# Fitting a nanobody to a monooxygenase surface

The binder covers a helix, the loop after it and an adjoining strand on an antibiotic biosynthesis monooxygenase from Sphingomonadales. Nothing here is measured: structures and outcomes alike are predictions.

Target: MIIITGSASIAEESMAEALRIGCEHSARSRSEPGCISHNCYIDAEDRNVIRFYEQWQDMAAVQGHFAVPESQQFVGQINALADSPPKIELFRAEALDAPF

Starting nanobody: ELQLVESGGGLVQAGGSLTVSCAASGFTSNIILEGWSRQAPGKERELVAMINNDGSKFYADTVEGRFTISRDNAKNTLYLQMNSLKPEDTAMYYCVALGRVEGEEYISIDFYWGQGTQVTVSG

Predicted structure:
């Protein structure tokens, strides 16, 4: 399983547009092969930060996701709205059995 | 480290043409997506054009049909050819790129911004 985290700091006047395109991106992404979850959030302690949390079955699913033209357009759009460089990180992860 | 340097901005008359360039140096093999954004005085930055590794291109509606993005891989240089320029195209034009960086425990996709080149269209 692959976990992707994303974040962008967005100027207040651009936040409504960032949320609109972010929610559309998450909704579209949830229909892609190998998407387990994809969601868009506002940081509860910093209302100028939009965050993404994603779970993907494997790296092949992630590669397919990054190749989608609408996903590439979204990344470019969010970068244009950001007031500092956005951050995207990918982690290899395994679901654990609860030890309790 | 990836570095981006824009050039070719200047003053041009409305209806004229101009080409801006972005020279990439450093870890250029890590680039996965590149493009141009712009910021006009008093306005939000906007995405203008993008090109991905397979050569697929995107243009904002405001520039489609007038602007052309292209890449010279031998020179590691990105171009934006701007035709039929209008006063509303007056802006600072920024080269942008996304690069993959492999860490010990994770992979990051880093965003790089150039310093910008000014384009001024006189009406």
């Amino acid at each position: 399983m692959i976990i992707i985290t994303g974040s962008a700091s967005i100027a207040e006047e651009s936040m409504a547009e960032a949320l609109r395109i972010g929610c559309e991106h998450s909704a579209r992404s949830r229909s892609e092969p190998g998407c387990i979850s994809h969601n868009c959030y506002i940081d509860a302690e910093d209302r100028n930060v939009i965050r993404f949390y994603e779970q993907w079955q494997d790296m092949a699913a992630v590669q397919g996701h990054f190749a989608v033209p609408e996903s590439q357009q979204f990344v470019g759009q969010i970068n244009a709205l950001a007031d500092s460089p956005p951050k995207i990180e990918l982690f290899r992860a395994e679901a654990l059995d609860a030890p309790f | 480290e990836l570095q981006l340097v824009e050039s070719g901005g200047g003053l041009v008359q409305a209806g004229g043409s101009l080409t801006v360039s972005c020279a990439a140096s450093g870890f250029t093999s890590n680039i996965i997506l590149e493009g141009w954004s712009r910021q006009a005085p008093g306005k939000e930055r906007e995405l203008v054009a993008m090109i991905n590794n397979d050569g697929s291109k995107f243009y904002a509606d405001t520039v489609e049909g007038r602007f052309t993005i292209s890449r010279d891989n031998a020179k590691n240089t990105l171009y934006l050819q701007m035709n039929s320029l209008k006063p509303e195209d007056t802006a600072m034009y920024y080269c942008v790129a996304l690069g993959r960086v492999e860490g010990e425990e994770y992979i990051s996709i880093d965003f790089y911004w150039g310093q910008g080149t000014q384009v001024t269209v006189s009406g």

Numbering is sequential along each chain, without an antibody scheme. The binder's CDR1 and CDR2 loops meet the target helix at Gln72 and Gln73, while CDR3 runs beside the strand from Ile88 to Phe91. Each variant is made from the best design so far, the current lead, and compared with it.

## CDR3 and the target strand

What is your call on leucine 33 to methionine, tyrosine 106 to arginine and serine 108 to arginine: keep, cut or indifferent?

Result: Keep; predicted binding improves. In CDR3, Arg106 still lies against target Glu89 and Phe91, and its positive charge adds a salt bridge to Glu89. Position 108 remains peripheral, while CDR1 position 33 shifts from target Gln72 to Val75. All three carry forward, their contributions unresolved.

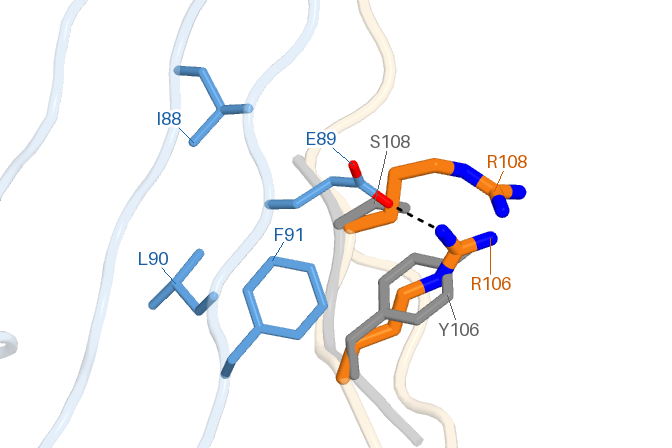
Tyrosine 106 and serine 108 to arginine, with old side chains gray, new ones orange, and target Ile88, Glu89, Leu90 and Phe91 blue. Each close-up shows one of several predicted models, with close polar atoms joined by dashes; the description keeps to bonds found in a majority of the models.

Does a variant with asparagine 52 to aspartate, phenylalanine 58 to asparagine and isoleucine 109 to leucine outperform the current lead?

Result: No, it is predicted to underperform badly. The original residues hydrogen-bond to target Gln72, touch Gln73 and pair with Ile88, respectively. The variant cannot be placed reliably on the target, so its contacts offer no explanation.

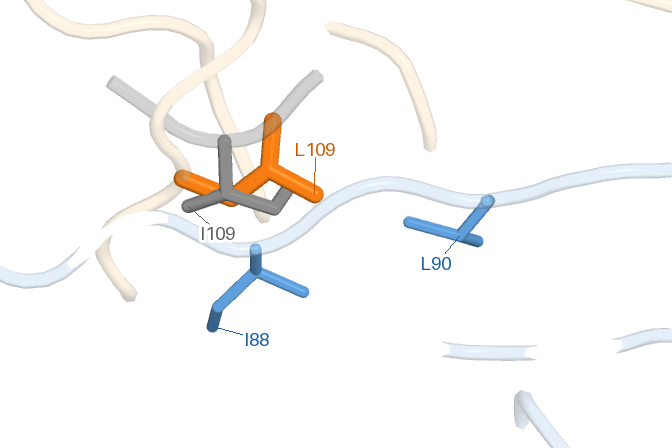
Isoleucine 109 to leucine, with target Ile88 and Leu90.

Does the nanobody bind better with glycine 103 to leucine?

Result: Yes, better in the prediction, and it becomes the lead. Neither residue makes a lasting target contact, so contacts do not explain the gain. Replacing flexible glycine may steady CDR3.

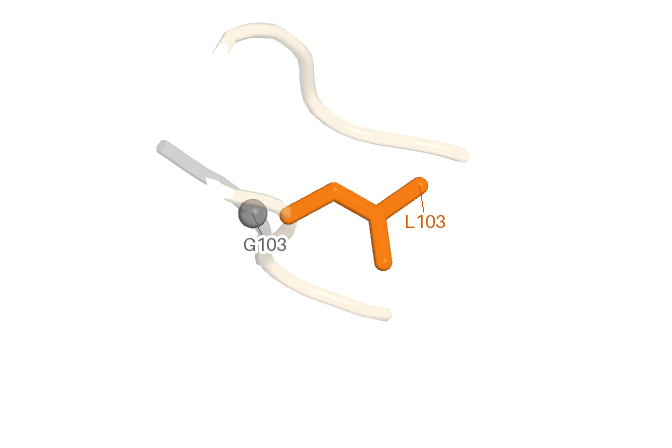
Glycine 103 to leucine, with no target residue near enough to draw.

## The helix and its adjoining loop

Would a variant with methionine 33 to glutamate, asparagine 52 to serine and phenylalanine 58 to glutamate bind the target better or worse than the lead?

Result: Far worse than the lead, as modelled. Packing on target Val75 and Gln73 and a hydrogen bond to Gln72 give way to glancing contacts. Two new carboxylates may also be costly beside this uncharged stretch of helix.

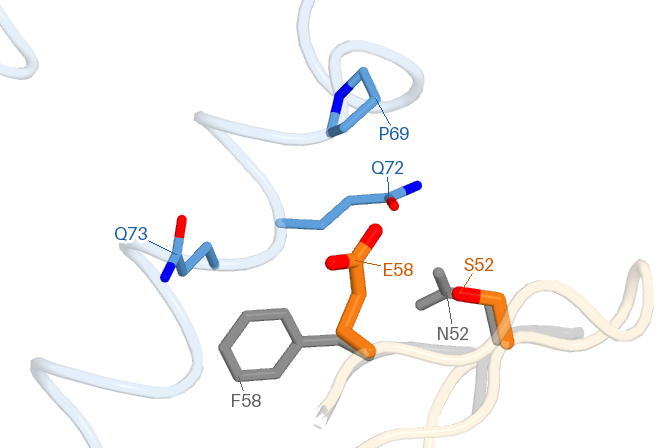
Phenylalanine 58 to glutamate and asparagine 52 to serine, with target Pro69, Gln72 and Gln73.

Do asparagine 52 to threonine, valine 96 to threonine and phenylalanine 111 to leucine reduce affinity?

Result: Yes, predicted affinity falls sharply. In CDR3, Phe111 spans target Val75, Asn79, Pro85, Pro86 and Ile88; the smaller leucine misses Val75 and Ile88, plausibly leaving a hydrophobic hollow underfilled. Thr52 touches target Gln72 without the hydrogen bond, and position 96 still only grazes Asn79.

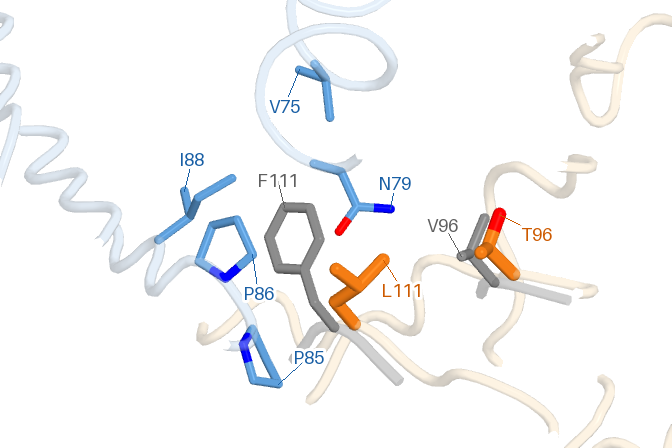
Phenylalanine 111 to leucine and valine 96 to threonine, with target Val75, Asn79, Pro85, Pro86 and Ile88.

A colleague thinks aspartate 54 to glycine, phenylalanine 58 to isoleucine and leucine 98 to phenylalanine weaken binding. Do you agree?

Result: No, computed binding strengthens, and all three join the lead. Where Leu98 grazes target Val75, the larger Phe98 covers Val75, Gly76 and Asn79. Ile58 reaches target Gln72 as well as Gln73, and position 54 stays out of contact. Broader helix packing may outweigh the loss of binder Asn52's hydrogen bond.

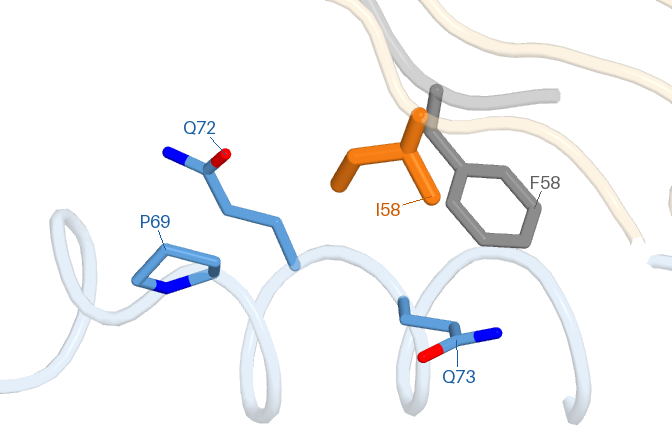
Phenylalanine 58 to isoleucine, with target Pro69, Gln72 and Gln73.

## Along the strand edge

Give me a call on arginine 106 to methionine: keep, cut or indifferent?

Result: Indifferent; predicted binding is flat, so Arg106 stays. Methionine loses the salt bridge but still rests on target Glu89 and Phe91. This single mutation suggests that a long side chain can serve here without a charge.

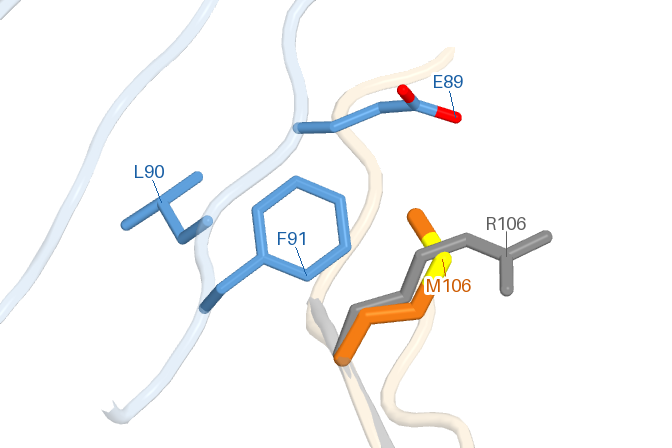
Arginine 106 to methionine, with target Glu89, Leu90 and Phe91.

Does a variant with isoleucine 58 to threonine, arginine 106 to lysine and isoleucine 109 to tyrosine outperform the lead?

Result: No, its modelled binding is far weaker. Thr58 lets go of the helix, and Lys106 keeps the salt bridge without the packing. Tyr109 adds target Phe66 and Leu90, but binder Phe98 trades Gly76 and Asn79 for Ile88.

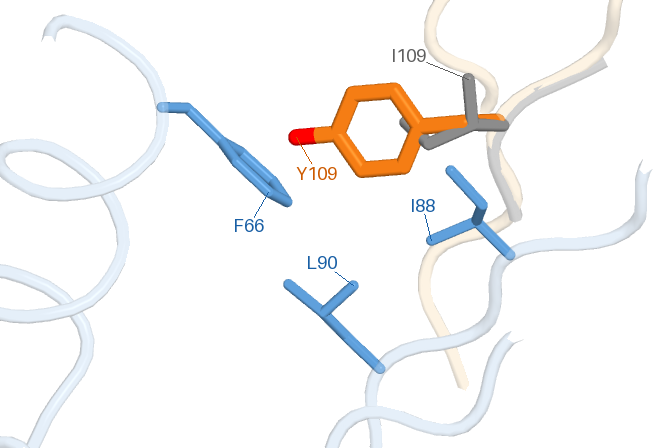
Isoleucine 109 to tyrosine, with target Phe66, Ile88 and Leu90.

Is binding better with isoleucine 58 to leucine, isoleucine 107 to glutamine and isoleucine 109 to tyrosine?

Result: No, it is predicted to be much worse. Leu58 loses target Gln72, and polar Gln107 keeps the backbone hydrogen bond to Leu90 but loses the packing. Binder Phe98 shifts as before, suggesting that bulky Tyr109 disturbs the fit against the helix.

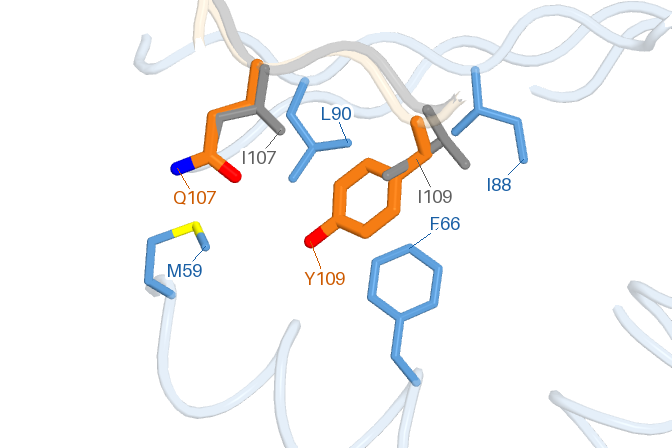
Isoleucine 109 to tyrosine and isoleucine 107 to glutamine, with target Met59, Phe66, Ile88 and Leu90.

Would glutamate 104 to proline with glutamate 105 to aspartate bind better or worse than the lead?

Result: Better, as computed, and both carry forward. Before and after, position 104 has no steady partner and 105 only brushes target Phe91. Contacts leave the gain unexplained, though proline may stiffen CDR3 usefully.

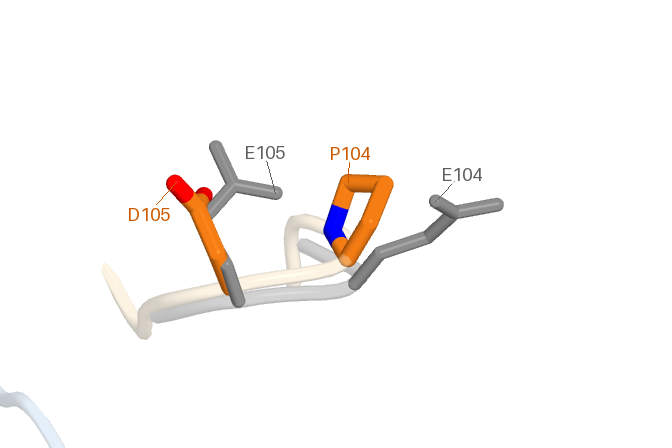
Glutamate 104 to proline and glutamate 105 to aspartate, with no target residue near enough to draw.

Do methionine 33 to leucine, glutamate 34 to serine and arginine 106 to tyrosine reduce affinity?

Result: Yes, predicted affinity drops. Position 33 still touches target Gln72, and 34 remains out of contact. Tyr106 keeps the packing and loses the salt bridge, but methionine tolerates that loss, so the cause is unclear.

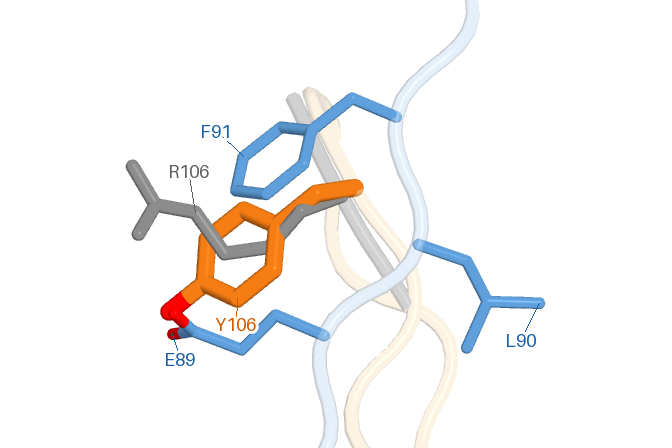
Arginine 106 to tyrosine, with target Glu89, Leu90 and Phe91.

## CDR2 and CDR3 around the helix

Is it true, as a colleague suspects, that asparagine 53 to serine, valine 101 to isoleucine and glutamate 102 to aspartate weaken binding?

Result: No, modelled binding is comparable, and the lead stands. These conservative loop mutations involve no steady target contact, before or after.

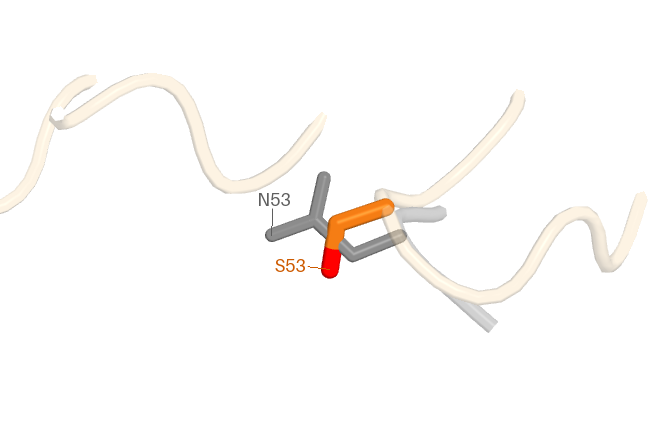
Asparagine 53 to serine, with no target residue near enough to draw.

Keep, cut or indifferent: isoleucine 58 to valine with arginine 106 to glycine?

Result: Cut; predicted binding worsens greatly. The shorter Val58 holds target Pro69 and Gln73 but loses Gln72. Gly106, lacking a side chain, gives up Glu89 and Phe91. Either loss could matter, as could added loop flexibility.

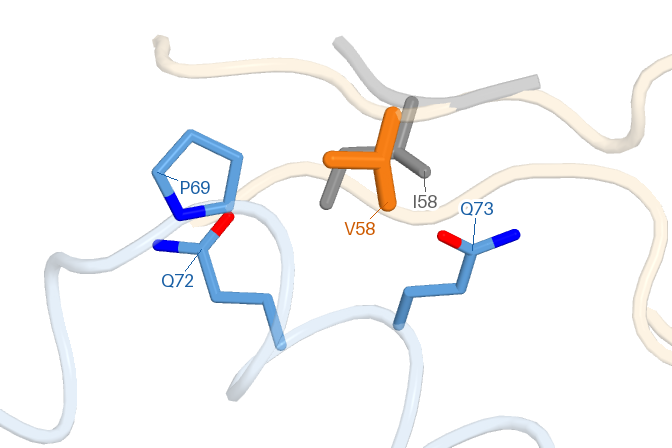
Isoleucine 58 to valine, with target Pro69, Gln72 and Gln73.

Does a variant with asparagine 52 to serine, phenylalanine 98 to isoleucine and phenylalanine 111 to leucine outperform the lead?

Result: No, its computed binding falls far short. Ile98 merely grazes target Val75, Leu111 loses Val75, Pro85 and Ile88, and Ser52 drops an already faint contact. Removing both rings probably hollows out the interface's center.

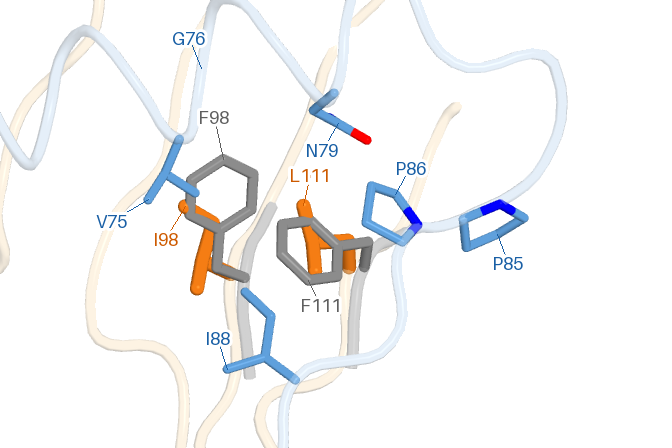
Phenylalanine 111 to leucine and phenylalanine 98 to isoleucine, with target Val75, Gly76, Asn79, Pro85, Pro86 and Ile88.

## The paired strand and its surroundings

Does the nanobody bind better with asparagine 52 to leucine, arginine 106 to threonine and isoleucine 107 to leucine?

Result: No, far worse in the prediction. Thr106 hydrogen-bonds to the backbone of target Leu90 but leaves Glu89, while Leu107 preserves its contacts. Leu52 settles on target Pro69 and Gln72 as binder Ile58 loses Gln72. The new contacts apparently fail to repay the losses.

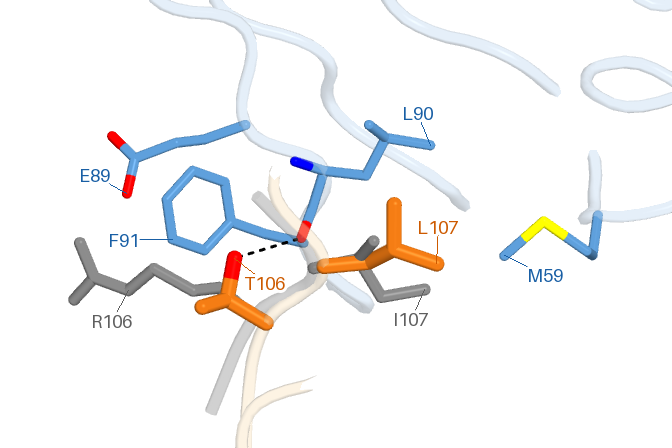
Isoleucine 107 to leucine and arginine 106 to threonine, with target Met59, Glu89, Leu90 and Phe91.

Would arginine 108 to asparagine with isoleucine 109 to leucine bind better or worse?

Result: Much worse than the lead, as modelled. Leu109 adds target Phe66 and Leu90, but binder positions 106 and 108 stop packing on Glu89, and Ile107 on Leu90. Isoleucine, branched near the backbone, favors strands and may hold this segment better.

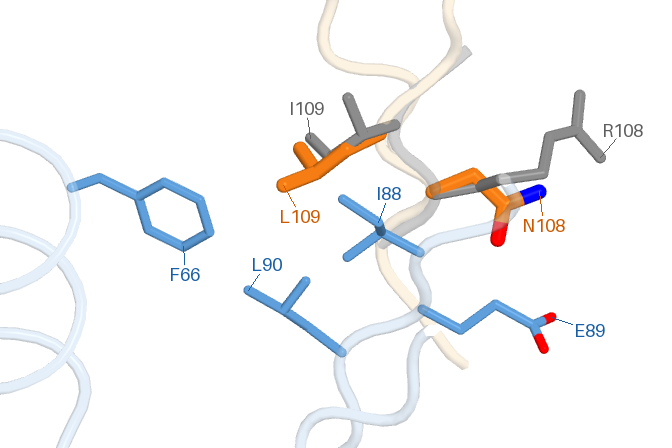
Isoleucine 109 to leucine and arginine 108 to asparagine, with target Phe66, Ile88, Glu89 and Leu90.

Does glycine 99 to arginine reduce affinity?

Result: No, predicted affinity is about the same, and Gly99 stays. Neither residue at this CDR3 position steadily engages the target.

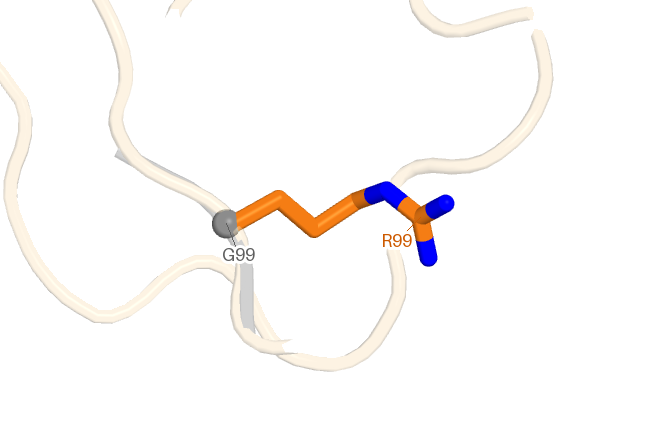
Glycine 99 to arginine, with no target residue near enough to draw.

## The whole interface

The best design carries Met33, Gly54, Ile58, Phe98, Leu103, Pro104, Asp105, Arg106 and Arg108, and is predicted to bind far better than the start.

Final nanobody: ELQLVESGGGLVQAGGSLTVSCAASGFTSNIIMEGWSRQAPGKERELVAMINNGGSKIYADTVEGRFTISRDNAKNTLYLQMNSLKPEDTAMYYCVAFGRVELPDRIRIDFYWGQGTQVTVSG

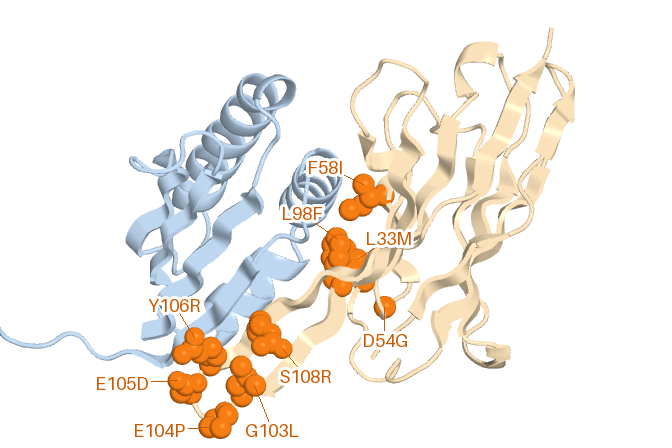
The final complex, with the target pale blue, the binder pale orange and side chains that differ from the start as orange spheres.

What does this target want? At the center, the predictions favor aromatic rings: binder Phe98 and Phe111 over target Val75 and Asn79, beside framework Trp113, which is never varied. Along the helix they favor hydrophobic packing, with binder Ile58 reaching target Pro69, Gln72 and Gln73.

At the strand, they favor binder Ile107 and Ile109, whose backbones pair with target Leu90 and Ile88, and a long side chain at 106, charged or not, across Glu89 and Phe91. Away from direct contact, they favor Leu103 and the Pro104–Asp105 pair.

The predictions argue against shrinking the central rings, putting polar residues at 58, placing short ones at 106 or replacing either strand isoleucine, even when contacts are gained. These warnings all come from combined mutations, so each one's individual cost remains uncertain.